Fitting a nanobody to a bacterial DUF2750 protein

The surface this nanobody covers on its target, a bacterial DUF2750 domain-containing protein, spans helix, strand and loop, with acidic side chains scattered among hydrophobic ones. All structures and binding outcomes here are computed, and none is measured.

Target sequence: MLTLTRIQIEKLTKAEGRRRYEYSVKKIVDWEVAWGLYDDGWIMGADDNENPIFPLWPARQLAELCAIGDWKNCLTKEIDLDYLMDDLLPNLIDDEINLGIFGVLDRTDTPVVKPADFLRDLTAECDRY

Starting nanobody: QVQLVESGGGLVQAGGSLRLSCAASGFISGINRRHWYRQAPGKEREWVAAISLSGGVIHYADSVKGRFTISRDNAKNTVYLQMNSLKPEDTAVYYCNVEGLKDKENDYDYWGQGTQVTVSS

Numbering runs sequentially along each chain and follows no antibody scheme. Mutations are always in the binder, and each variant is built on and compared with the incumbent, the best design so far.

Does S29H/Y108M gain or lose affinity relative to the starting design? It gains predicted affinity. In CDR1, S29 hydrogen-bonds to the backbone of target D39 and D40, whereas H29 lies against D39, G41 and I43, plausibly covering more of that loop. In CDR3, Y108 grazes the same loop and M108 makes no lasting contact. The effects cannot be separated, and both mutations carry forward.

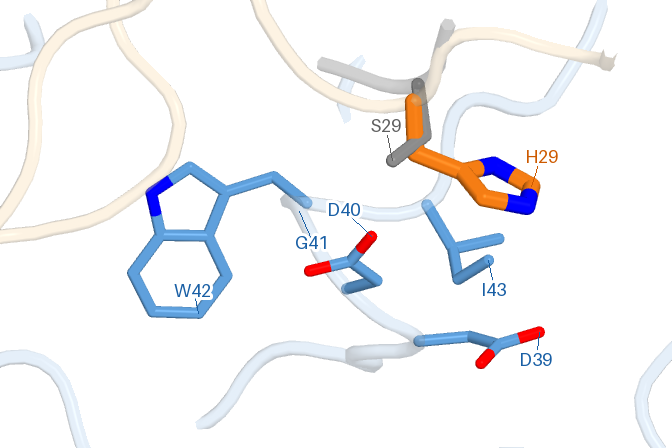
S29H beside target D39, G41 and I43, with the old side chain gray, the new one orange and target residues blue. These views use one predicted model apiece and draw its polar contacts as dashes; the text goes by what most predictions agree on, which may be fewer bonds.

Is H29F/S52K/D103N a weaker or stronger partner for the target? Far weaker, by prediction, with no reliable bound arrangement. In the incumbent, H29 rests on the target loop, CDR2's S52 touches target D95, and CDR3's D103 hydrogen-bonds to target Y38. Asparagine keeps aspartate's size but drops its charge, which may weaken that bond, though any of these mutations could be responsible.

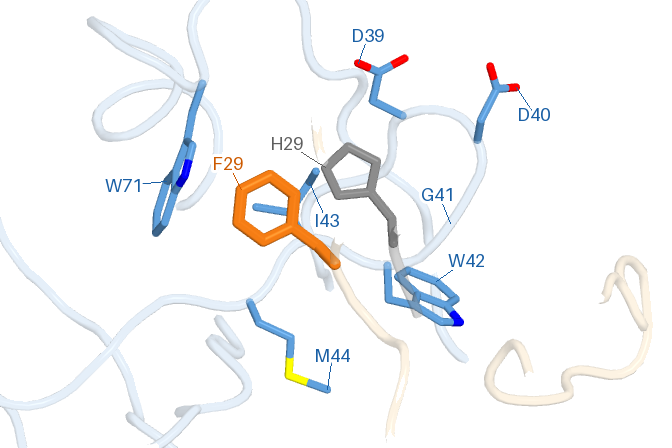
H29F near target D39 through M44 and W71.

Does L53I/G56K/D107S weaken or strengthen the binder's grip? It strengthens the modelled grip. In CDR2, L53 touches target M44, P52 and I97, while I53 keeps only I97. K56 reaches target E96 where glycine made no stable contact, and CDR3 position 107 stays free. Binder K104 gains a backbone hydrogen bond to target Y83, although R33 loses its bond to target N91 and L101 loosens from target L88 and N91. Adding a lysine and removing an aspartate may suit this acidic surface. All three mutations are kept.

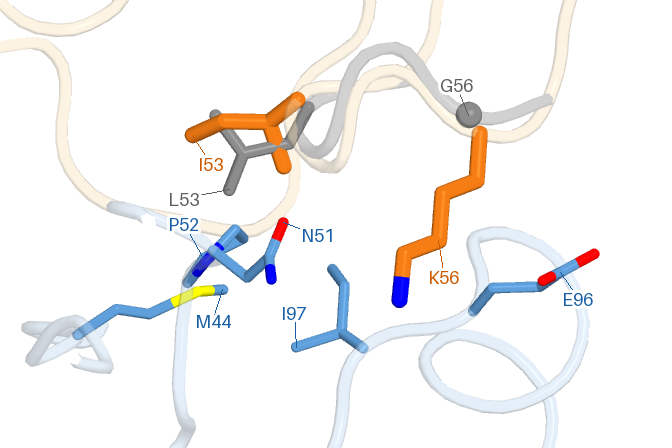
L53I and G56K with target M44, P52, E96 and I97.

Does S52K/S54V/V57N bind more tightly than the incumbent? No, predicted binding is weaker. K52 adds a salt bridge to target D95 and a hydrogen bond to the backbone of D94. However, V54, while still touching target P52, loses serine's hydrogen bond to the D95 backbone, and N57 only brushes the surface where valine packed against target D95 and E96. These CDR2 losses seem to outweigh the gains.

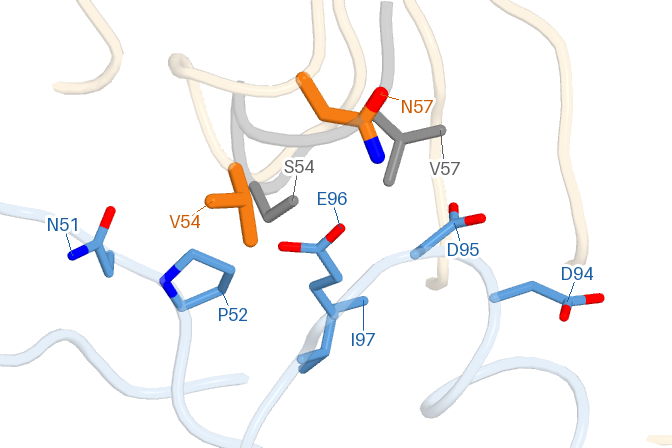
S54V and V57N with target P52, D94, D95 and E96.

Would H29Y/D103Q make the binder better? Probably not; it looks far worse, and no dependable complex is predicted. Tyrosine may be too bulky for histidine's place against target D39, G41 and I43. Glutamine lengthens and neutralizes a side chain that fitted against target Y38, W42 and K77. Either could disrupt the fit.

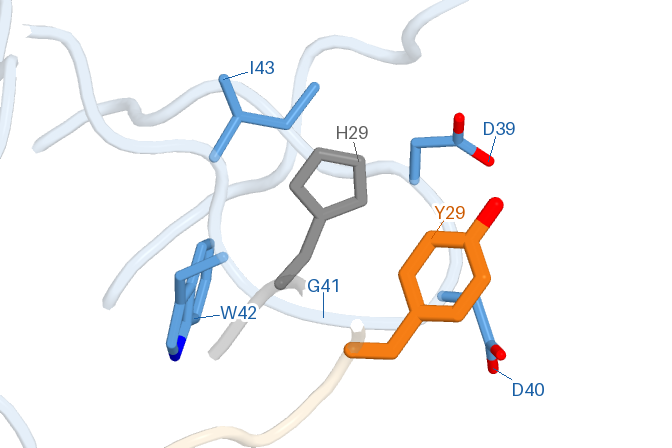
H29Y overlaid on the incumbent's pose, beside target D39 through I43.

After G30V/K102I/D103I, does binding go down? Yes, computed binding falls sharply, leaving the binder's placement uncertain. In the incumbent, G30 of CDR1 and K102 of CDR3 both pair backbone to backbone with target W42, and K102 forms a salt bridge with target D40. Branched hydrophobic residues might distort that pairing, and they can supply neither the salt bridge nor D103's bond to target Y38.

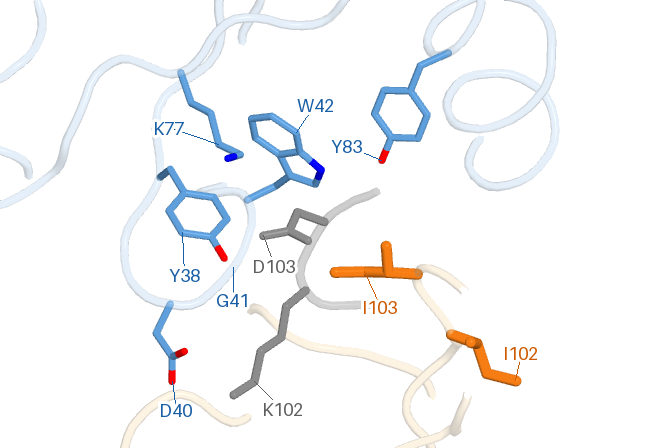
K102I and D103I overlaid on the incumbent's pose, with target Y38, D40, W42 and K77.

Does I53R/K102H/D103Y gain or lose affinity? It loses a great deal of predicted affinity and finds no convincing pose. Arginine puts a charge where I53 meets hydrophobic target I97. Histidine, shorter and mostly neutral, is unlikely to retain K102's salt bridge to target D40, and tyrosine may crowd D103's site beside target Y38 and W42.

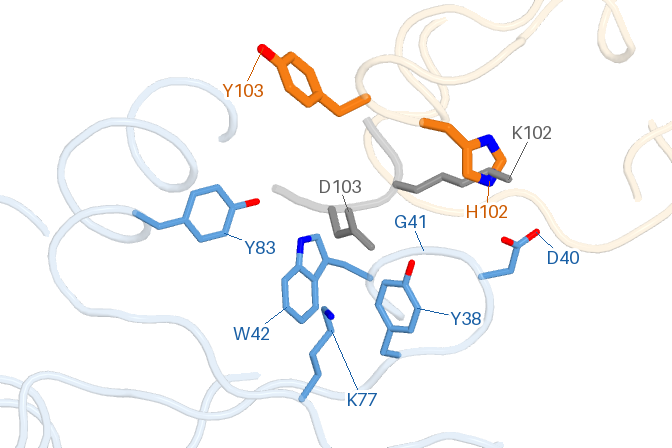
K102H and D103Y overlaid on the incumbent's pose, near target Y38, D40 and W42.

Is S54E/L101E/Y110K a weaker or stronger partner? Much weaker, the prediction suggests, with no trustworthy placement. Beforehand, S54 bonds to the backbone of target D95, while in CDR3 L101 skims target N91 and Y110 has no regular partner. Glutamate cannot donate serine's hydrogen bond, and both new carboxylates would face an acidic surface, so repulsion is a reasonable suspicion.

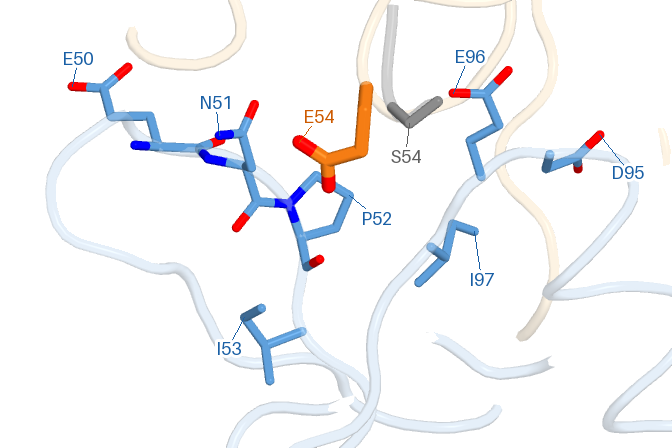
S54E overlaid on the incumbent's pose, among target E50, P52, D95 and E96.

Does I53K/K104R weaken or strengthen the grip? It greatly weakens the modelled grip, and the binder docks differently. Position 53 leaves target I97 for a backbone hydrogen bond with target D87. K104 had a salt bridge to target D80 and lay against Y83, but R104 holds nothing consistently. Extra positive charge alone is apparently not enough.

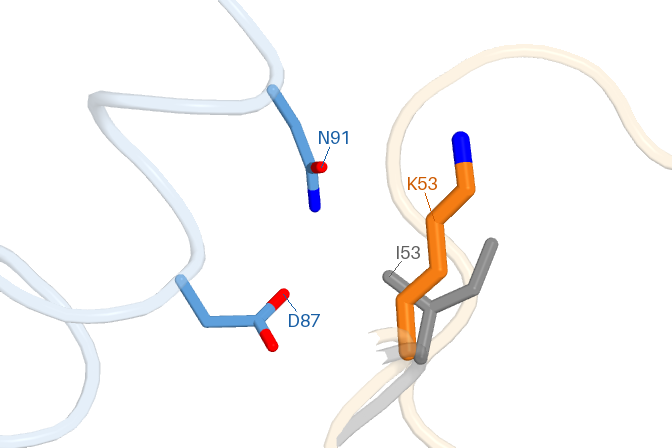
I53K near target D87 and N91, with the incumbent overlaid on the variant's pose.

Does N32Y/L101K bind more tightly than the incumbent? Yes, it is predicted to. L101 only skimmed target N91, whereas K101 forms a salt bridge with D87 on the target's helix. In CDR1, position 32 just grazes target D95 before and after. The new charge pair is the likelier explanation, although it is not tested alone. Both mutations carry forward.

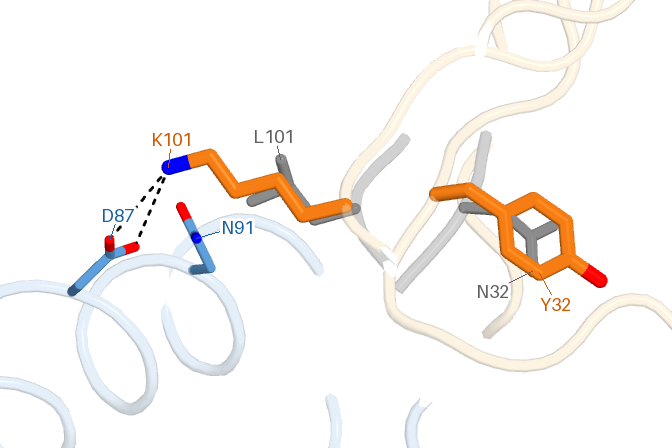
L101K and N32Y, shown with target D87 and N91.

Would H29D/S54D make the binder better? Probably not; its predicted binding is far worse and its position unresolved. Aspartate replaces the histidine ring lying on target D39, and also the serine hydroxyl beside the backbone of target D95. Each change brings negative charge toward an acidic residue, which probably compounds the loss of the old contacts.

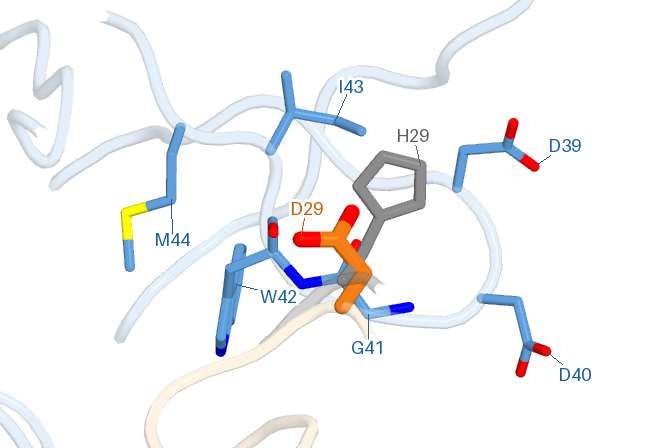
H29D beside target D39, D40, G41 and I43.

After G30A/D103T, does binding go down? Yes, steeply in the prediction, which settles on no clear pose. Even a methyl group may hinder G30's close approach to the backbone of target W42. Threonine also removes the carboxylate that bonds to target Y38 and sits near K77, so the blame cannot be assigned.

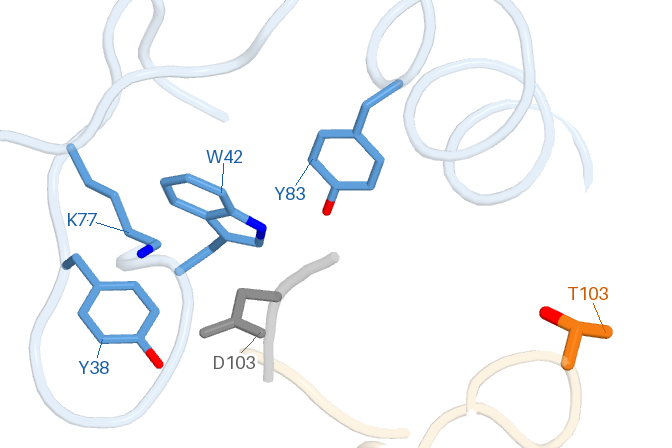
D103T overlaid on the incumbent's pose, with target Y38, W42, K77 and Y83.

Does S52R/K56P gain or lose affinity? It loses heavily in computed affinity, and the binder shifts. S52 and K56 rested on target D95 and E96 respectively, but neither replacement keeps a stable contact. Binder V57 also leaves those residues, and I53 loses a contact it has in the incumbent with target M44. Arginine's bulk or proline's backbone constraint may dislodge CDR2.

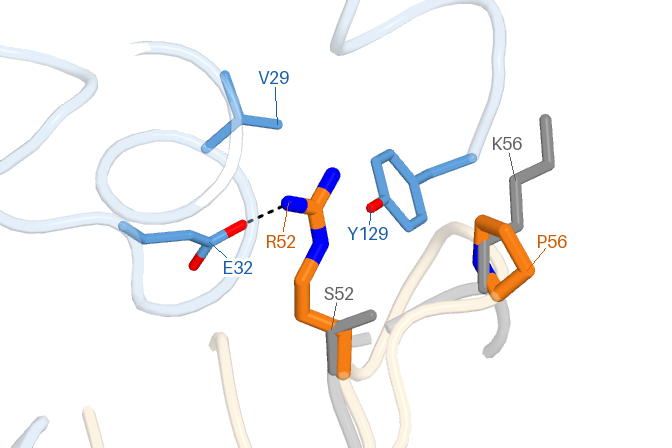
S52R and K56P with target V29, E32 and Y129, the incumbent overlaid on the variant's pose.

Is G30T/V57I a weaker or stronger partner? Far weaker, as modelled, with no well-defined complex. Isoleucine adds just one carbon to the valine lying on target D95 and E96, while threonine puts a branched side chain where glycine pairs with target W42. The glycine change is the stronger suspect, consistent with the other G30 variants, though none isolates it.

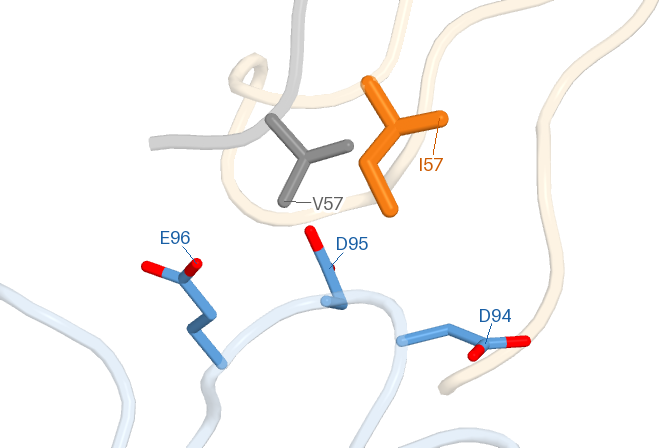
V57I beside target D94, D95 and E96.

Does S54M/D103R weaken or strengthen the grip? It severely weakens the predicted grip, and no credible pose emerges. Methionine cannot reproduce serine's hydrogen bond to the backbone of target D95. Arginine reverses the charge near target K77 and probably needs more room than aspartate occupies against Y38 and W42.

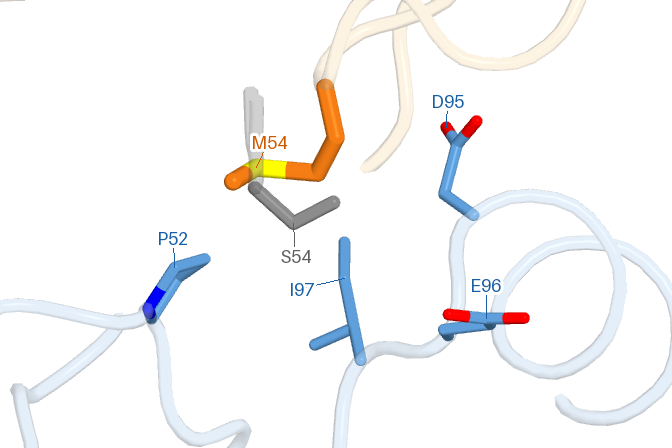
S54M with target P52, D95, E96 and I97.

The best design overall carries S29H/N32Y/L53I/G56K/L101K/D107S/Y108M. It is predicted to bind far better than the start, with a confidently modelled interface.

Its sequence: QVQLVESGGGLVQAGGSLRLSCAASGFIHGIYRRHWYRQAPGKEREWVAAISISGKVIHYADSVKGRFTISRDNAKNTVYLQMNSLKPEDTAVYYCNVEGKKDKENSMDYWGQGTQVTVSS

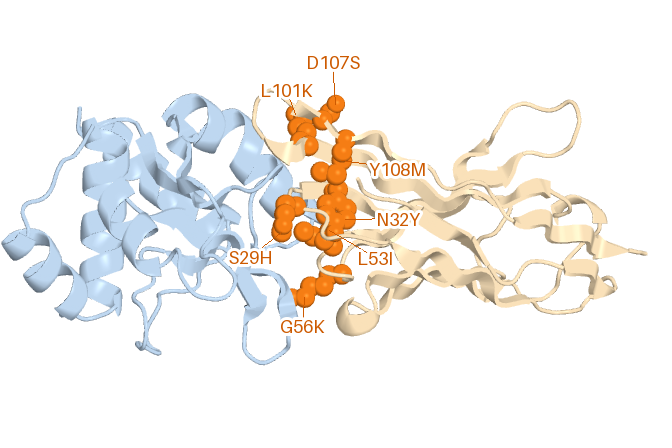
The whole complex, with the target pale blue, the binder pale orange and side chains that differ from the start as orange spheres.

The predictions favor a binder that grips the backbone of target W42 through G30 and K102 and places positive side chains at specific acids. Binder R33, K101, K102 and K104 pair with target D95, D87, D40 and D80 respectively, while K56 lies against E96. Position 103 instead appears to want aspartate, bonded to target Y38 beside W42 and K77.

They also favor histidine at 29 against the target loop, hydrophobic I31 and I53 over target M44, L88, L92 and I97, and a compact CDR2 face, with serine at 52, a hydrogen-bonding serine at 54 and valine at 57.

They argue against adding a side chain at 30, replacing D103 or S54, placing acids at 29, 54 or 101, using larger rings at 29, and putting long basic residues at 52 or 53 or proline at 56. Because every variant combines mutations, each of these preferences remains an inference.